Q: The most distinctive feature of this site on the target, the Lin1299 protein, is a tryptophan in a loop, with an acidic residue on either side and leucines close by. The binder is a 68-residue minibinder that meets the site with two helices.
Target sequence: MTSKQKEFIDQLLLEKEWELTNDLQSYNDGEVTQEVAANIIEYLISCDDTANAAAIRVEMMNRMTDRQKNFITELLSEKIWKTTSEIEIFLSSNNTEVDKYTASVIIEYLLSCKNKYNLAI
Starting binder sequence: SAARRRRLRAERRALQRRFVRLYLQRARLRRGEDEGSPLTEEEIARAIRAVLRRMRDVFFALKAAERQ

Predicted starting complex, target first:
Amino acid sequence: MTSKQKEFIDQLLLEKEWELTNDLQSYNDGEVTQEVAANIIEYLISCDDTANAAAIRVEMMNRMTDRQKNFITELLSEKIWKTTSEIEIFLSSNNTEVDKYTASVIIEYLLSCKNKYNLAI
Amino acid sequence: SAARRRRLRAERRALQRRFVRLYLQRARLRRGEDEGSPLTEEEIARAIRAVLRRMRDVFFALKAAERQ
């Protein structure tokens, strides 16, 4: 199962009215193959939306991208910065707590910071 | 048991409502419309993620209980 398949299944499980299939039980118990994950996705897409589906979909679409994460990581290594509450959340091991808005706040702040000097270059 | 299923359904509904409330509250704070909020935007973001994680656990627990 790819990380993209896992993220999409987790999103669909919150958006959809579904029944506990054997494949979903296996998914909840551990990792499944890419083929089984694709079958789960096809099943969940066929299910009806919950009342909250639109809001959950927007919330999941607004999660920080890998590009933003990598850029923040690079900027943290290159800049002289002070810890903010946004940076503290980013530095926790849980990337799902940072959305695109918060990532943009961090990037904008870090771009305004002075670069470190490295005389050992 | 029927009692366990009833409690899990009630928890599912409560979590769904709490998510919408937090989602809307964050939107108001970002627009500058929620003076005097007891929670900061970062606290609301953490609360949203915790609710979504709990919803997944409750959804699976409910469906497992319904299979019994």
How does the starting binder meet that tryptophan, and how far can the answers be trusted?

A: Everything here, structures and outcomes alike, is computed; nothing has been measured. In the model, the target's tryptophan is W18, and the binder's second helix covers it with F59, F60 and K63. K63 also hydrogen-bonds to W18's backbone. Elsewhere, binder arginines R26, R30 and R46 pair with target acids E59, D99 and E97.

Q: Take three mutations on the second helix: R49->T, L52->F and F60->L. In the starting binder, R49 packs against the target's E97, L52 against L14, and F60 against L13, W18, L20, L24 and N28. After R49->T, L52->F and F60->L, how well does this binder bind?

A: Probably far less well than before, so the starting binder remains the running best. The model gives no trustworthy placement for the new side chains. Leucine lacks the ring that F60 lays among target residues, a possible cost, but the three changes can't be separated.

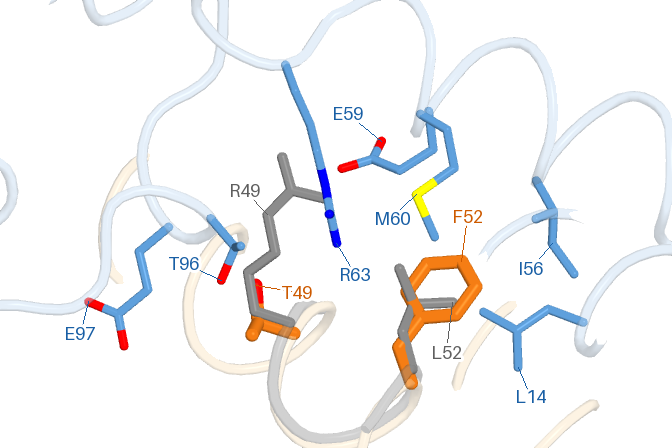
L52->F and R49->T, with the old side chains gray, the new ones orange and target residues L14, I56, E59, M60, R63, T96 and E97 blue; the variant is laid onto the earlier pose. Each close-up shows one of several predicted models, with close polar atoms joined by dashes; the description keeps to bonds found in a majority of the models.

Q: F59, on the second helix, packs on the target's L14 and W18. How would binding to the target shift if the binder took on F59->L alone?

A: It would likely weaken, and the mutation is not kept. L59's own contacts can't be read with confidence. Both residues are hydrophobic, so lost greasiness doesn't account for the prediction, and the contacts offer no clear reason.

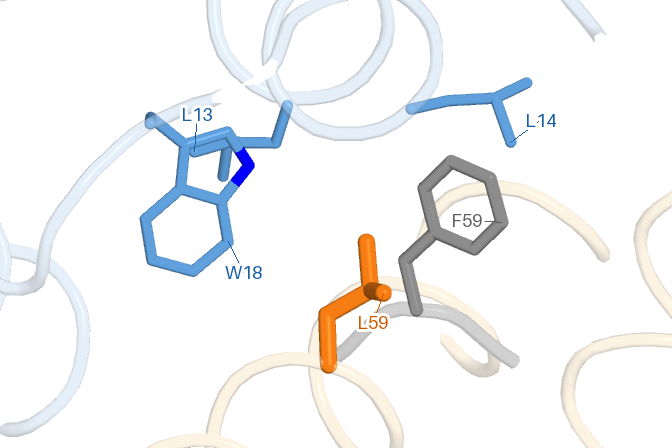
F59->L with target residues L13, L14 and W18.

Q: Next, a pair: F19->Y on the first helix and F59->Y on the second. F19 packs on the target's A55, I56 and E59; F59 is still on L14 and W18. If the binder carried both, would its binding to the target get stronger?

A: No, it would weaken instead, and by a large predicted margin. The running best is unchanged. The new contacts are unresolved. Each tyrosine brings a polar hydroxyl to a largely hydrophobic patch, which may be the trouble, though the pair doesn't show which one matters.

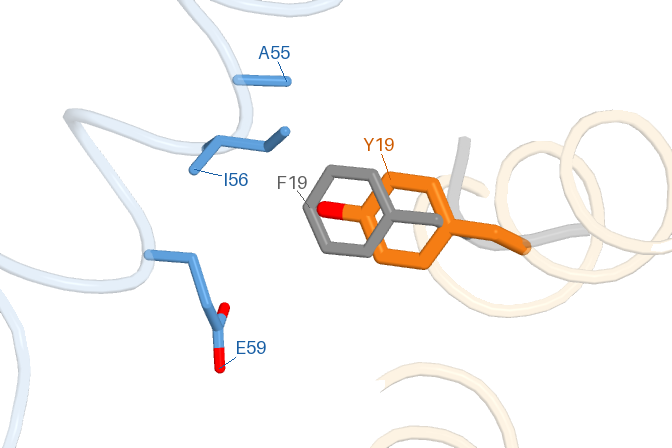
F19->Y with target residues A55, I56 and E59, the variant laid onto the earlier pose.

Q: Now Y23->W and R30->Y on the first helix, with F60->T on the second. Y23 packs on the target's V58, R30 forms a salt bridge with D99 and packs on Y101, and F60 fills its place around W18. Which better describes this variant: a stronger binder than the running best, or a weaker one?

A: A weaker one, far weaker by prediction, so nothing carries forward. No reliable pose shows where the new side chains go. The set gives up a positive charge near D99 and an aromatic ring near W18; either loss could contribute.

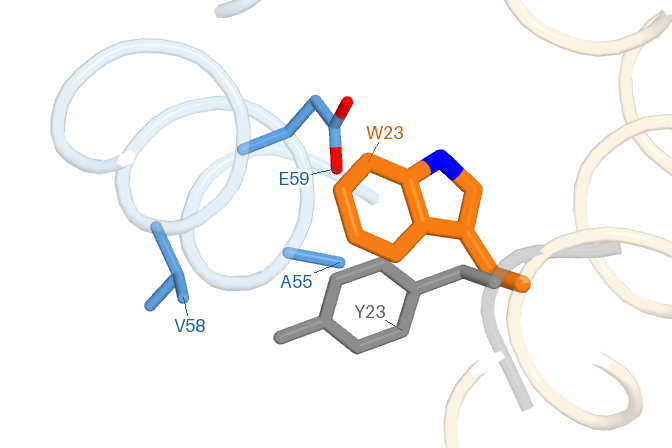
Y23->W with target residues A55, V58 and E59, the variant laid onto the earlier pose.

Q: I'm deciding whether to order the F60->G variant of this binder. F60 touches the target's L13, W18, L20, L24 and N28, and glycine has no side chain. Does it bind the target better or worse than the running best?

A: Worse; predicted binding drops sharply, and F60 stays. The variant has no dependable modelled pose. As this is a single mutation, the loss belongs to position 60, probably because nothing replaces the ring among those hydrophobic target residues.

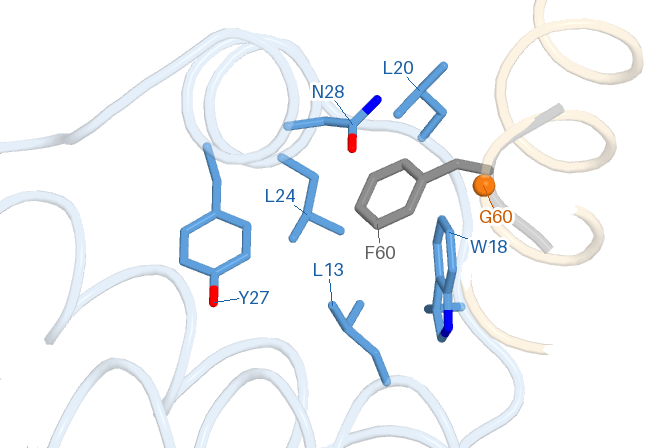
F60->G with target residues L13, W18, L20, L24, Y27 and N28, the variant laid onto the earlier pose.

Q: L52 and M55, both on the second helix, each pack on the target's L14. After L52->S and M55->E, how well does this binder bind?

A: Probably far less well than before; the running best holds. The replacements can't be placed with confidence. A small polar side chain and a charged one are likely poor partners for a leucine, but the two aren't tested apart.

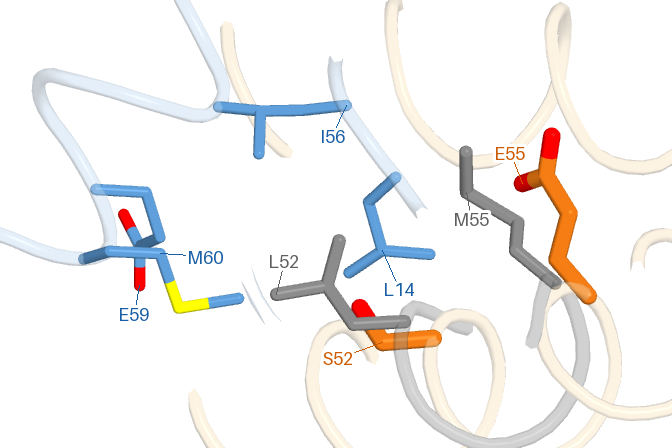
L52->S and M55->E with target residues L14, I56, E59 and M60, the variant laid onto the earlier pose.

Q: Three more on the second helix: E42->A, R49->F and L52->M. E42 packs on the target's S85 and I89, R49 on E97, and L52 on L14. How would binding to the target shift if the binder took on all three?

A: It would probably strengthen, by a large margin. This candidate becomes the running best, and all three mutations carry forward. F49 now lies against the target's E59, R63, T96, E97, V98 and D99, M52 reaches L14, I56, E59 and M60, and A42 touches T102. The broader hydrophobic contact at 49 and 52 is a likely reason, but the credit can't be divided.

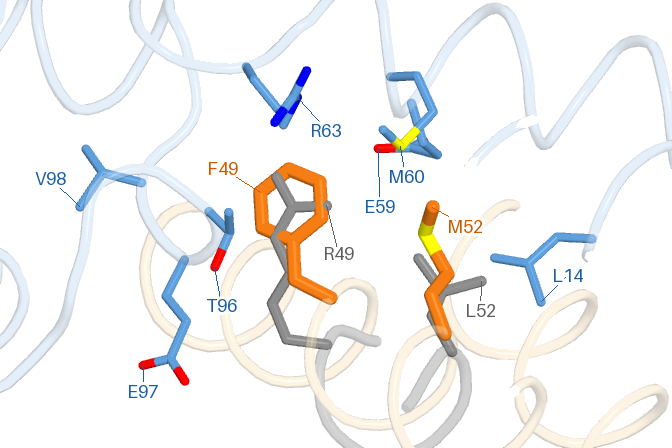
R49->F and L52->M with target residues L14, E59, M60, R63, T96, E97 and V98.

Q: On the first helix, Q16 makes only marginal contact with the target's N52. If the binder carried Q16->N, would its binding to the target get stronger?

A: Yes, it would get stronger, by prediction, and N16 joins the running best. N16's contact with N52 is just as slight, and the binder's R46 loses its salt bridge with the target's E97. The contacts don't explain the gain.

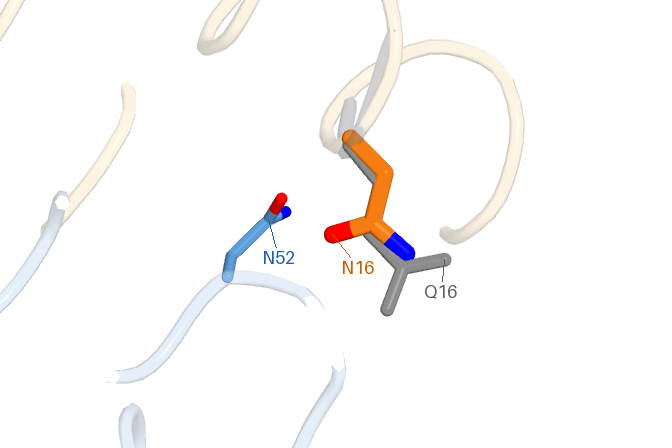
Q16->N with target residue N52.

Q: Consider F19->V on the first helix with E43->Q on the second. F19 now packs on the target's N52, A55, I56 and E59, while E43 only grazes I89. Which better describes this variant: a stronger binder than the running best, or a weaker one?

A: A weaker one, with a large predicted loss, so neither mutation is kept. V19 holds no steady contact with the target, while Q43 grazes I89 as before. The binder's R26 and R30 also lose their salt bridges with D99. Valine is probably too small to do F19's job, though the pair isn't separated.

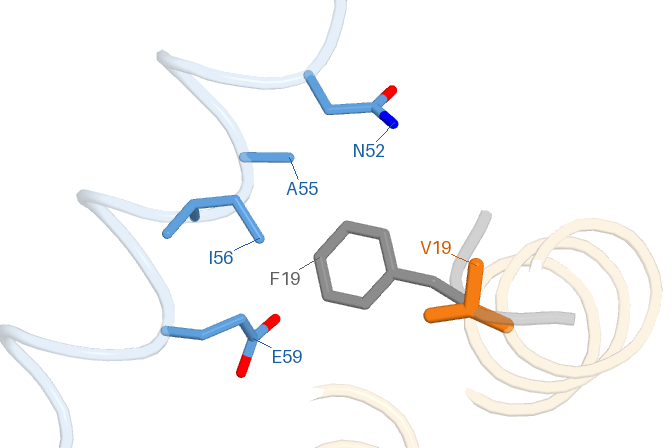
F19->V with target residues N52, A55, I56 and E59.

Q: I'm deciding whether to order the R30->F, F49->Y, M52->Q variant. R30, on the first helix, pairs with the target's D99. On the second, F49 spans E59 through D99, and M52 sits on L14, I56, E59 and M60. Does it bind the target better or worse than the running best?

A: Worse; binding is predicted to drop, and the running best stands. F30 finds no steady partner, Y49 keeps only T96 and E97, and Q52 keeps only L14. Added polarity at 49 and 52 may not suit these surfaces, but three changes share the result.

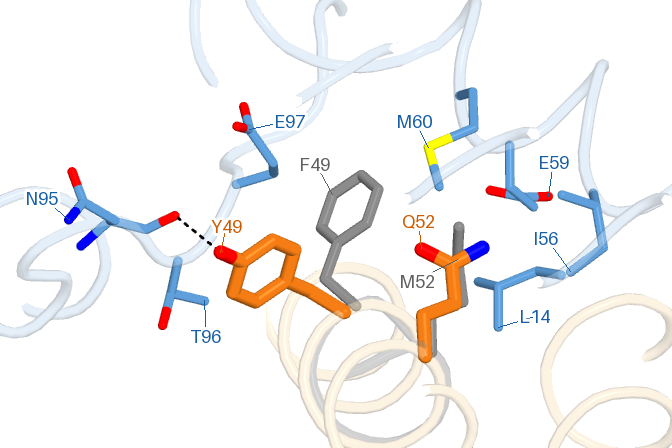
F49->Y and M52->Q with target residues L14, I56, E59, M60, N95, T96 and E97.

Q: F59->L returns, this time with Y23->I on the first helix. Y23 packs on the target's A55, V58 and E59; F59 now packs on L14 only. After both mutations, how well does this binder bind?

A: Probably better than before, and both carry forward. I23 merely grazes A55 and E59, while L59 packs on W18 and the binder's R56 takes up contact with L14. R26 and R30 lose their salt bridges with D99. F59->L alone was predicted to hurt the starting binder, so its effect may depend on its surroundings; the contacts don't settle why.

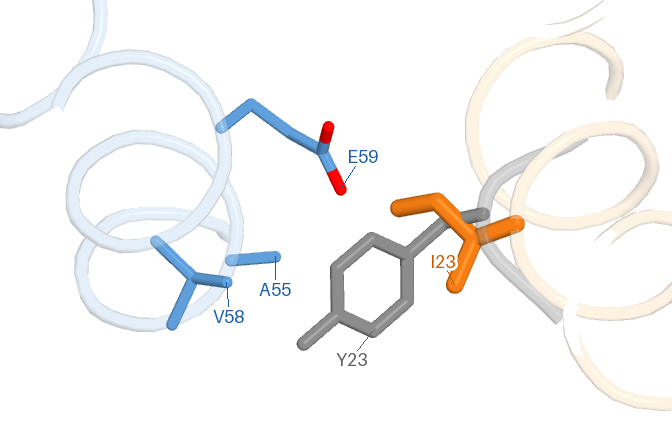
Y23->I with target residues A55, V58 and E59.

Q: V20, on the first helix, has no steady contact with the target, and A45, on the second, packs on D99. How would binding to the target shift if the binder took on V20->Q and A45->S?

A: It would probably not shift, so the running best is kept. Q20 gains a hydrogen bond to the target's N52, and S45 adds one to D99 while still packing there. Their polar groups suit those partners, but the new bonds bring no predicted gain.

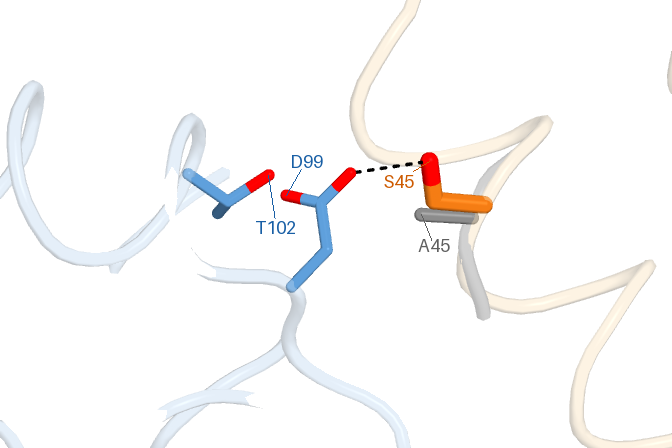
A45->S with target residues D99 and T102.

Q: Now A45->S with L24->F, a first-helix position with no steady target contact. If the binder carried both, would its binding to the target get stronger?

A: No, predicted binding would stay about the same, and neither is adopted. S45 again hydrogen-bonds to the target's D99, F24 still has no steady contact, and the binder's R67 loses its hydrogen bond to Q25. Residue 24 probably matters little to the interface directly.

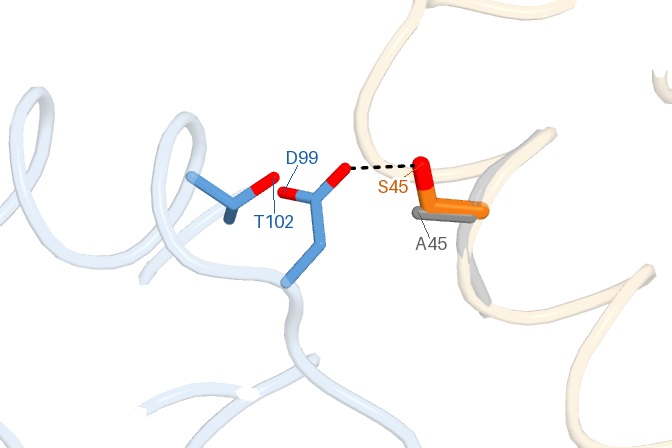
A45->S, from the pairing with L24->F, with target residues D99 and T102.

Q: That leaves A45->S by itself, with A45 still packing on the target's D99. Which better describes this variant: a stronger binder than the running best, or a weaker one?

A: Neither; it is predicted to bind equivalently, and A45 stays. S45 makes the same hydrogen bond to D99, and the binder's R30 regains its salt bridge there. Both side chains are small, which may be why the site accepts either.

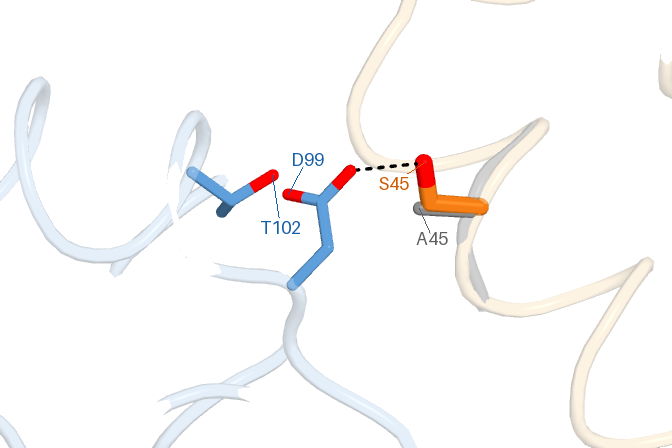
A45->S alone with target residues D99 and T102.

Q: I'm deciding whether to order the M52->Y variant. M52, on the second helix, packs on the target's L14, I56, E59 and M60. Does it bind the target better or worse than the running best?

A: Worse; predicted binding drops heavily, and M52 stays. Y52 keeps L14 and M60 but loses I56 and E59. Contacts from the binder's A42 to T102 and A45 to D99 also disappear, despite a new salt bridge between its R12 and the target's E17. Tyrosine's bulky, rigid ring probably fits poorly here.

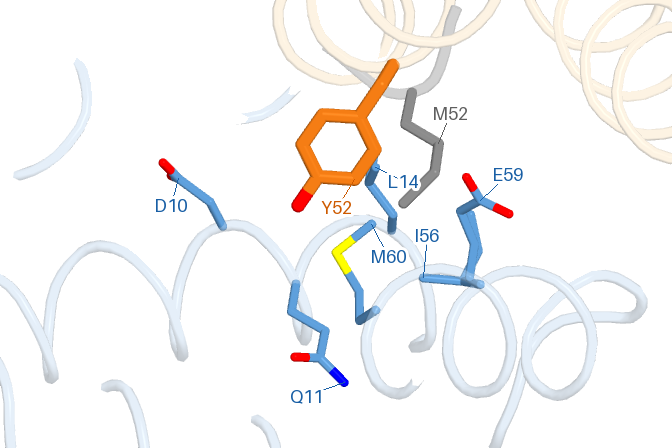
M52->Y with target residues D10, Q11, L14, I56, E59 and M60.

Q: Take N16->K on the first helix, with A42->F and F49->L on the second. N16 now hydrogen-bonds to the target's N52, A42 packs on T102, and F49 covers E59, R63, T96, E97 and D99. After all three, how well does this binder bind?

A: Probably far less well than before, so none is kept. The new side chains have no reliable modelled positions. Losing the ring at 49 or adding bulk at 42 could each hurt, but nothing here separates them.

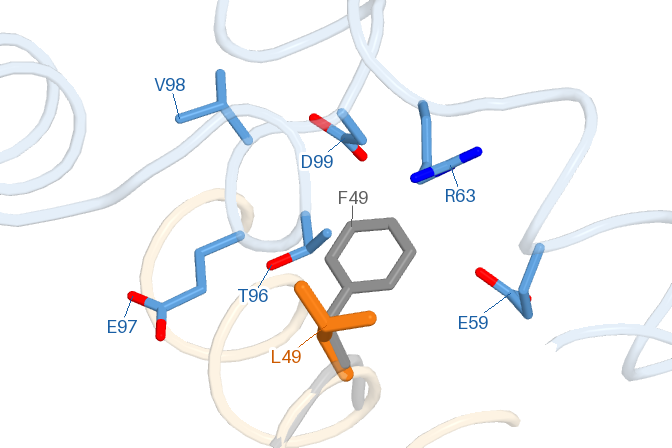
F49->L with target residues E59, R63, T96, E97, V98 and D99, the variant laid onto the earlier pose.

Q: Consider R26->Q on the first helix, with E41->N and E43->K on the second. R26 forms a salt bridge with the target's E59, E41 packs on Y101, and E43 grazes I89. How would binding to the target shift if the binder took on all three?

A: It would probably not shift, and the running best is retained. Q26 only grazes E59, N41 keeps Y101 and gains hydrogen bonds to D99 and T102, and K43 still grazes I89. The new hydrogen bonds may offset the lost charge pair.

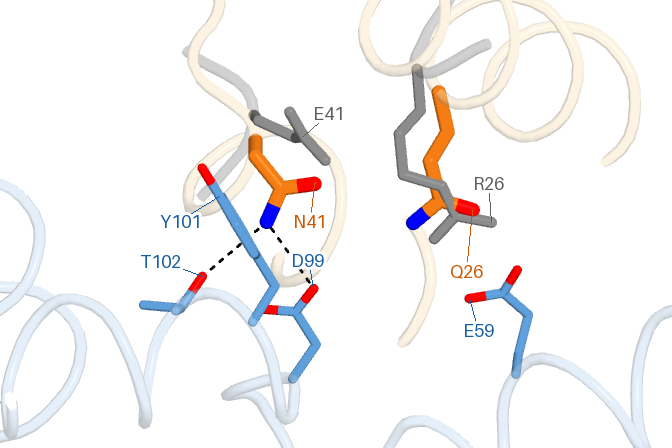
E41->N and R26->Q with target residues E59, D99, Y101 and T102.

Q: Which binder comes out best overall, and what does this target want?

A: The best is the starting binder with Q16->N, Y23->I, E42->A, R49->F, L52->M and F59->L, predicted to bind far better than the start.
Final binder sequence: SAARRRRLRAERRALNRRFVRLILQRARLRRGEDEGSPLTEAEIARAIFAVMRRMRDVLFALKAAERQ

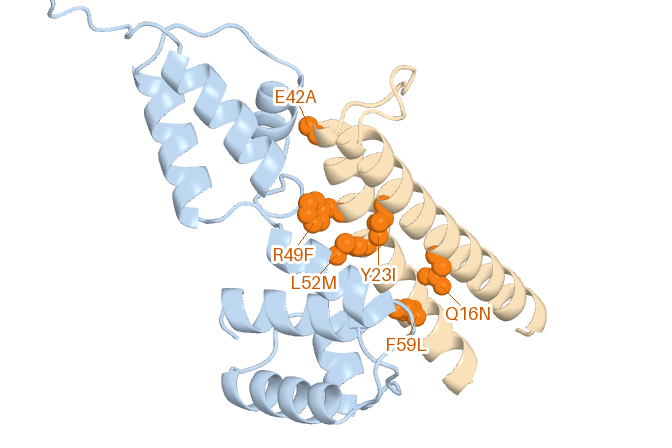
The whole final complex, target pale blue and binder pale orange, with the side chains that differ from the start as orange spheres.

The predictions favor a hydrophobic second helix. Position 60 wants phenylalanine among the target's L13, W18, L20 and L24: glycine alone is costly, and sets containing leucine or threonine fall too. Position 52 favors methionine; tyrosine alone is costly, and groups with phenylalanine, serine or glutamine also lose. Position 49 appears to want phenylalanine along T96 to D99, since groups carrying threonine, tyrosine or leucine do worse, though never tested singly.

On the first helix, F19 looks worth keeping against A55 and I56, as pairs with tyrosine or valine there fail. Asparagine helps at 16, for reasons the contacts leave open. Leucine at 59 depends on context: unfavorable in the starting binder, favorable later alongside I23.

Around the target's acids E59, E97 and D99, positive or hydrogen-bonding side chains make sense, yet single polar contacts seem to add little: A45->S gains one with no predicted benefit. Avoid trimming F60, putting tyrosine at 52, or placing polar or charged groups against L14.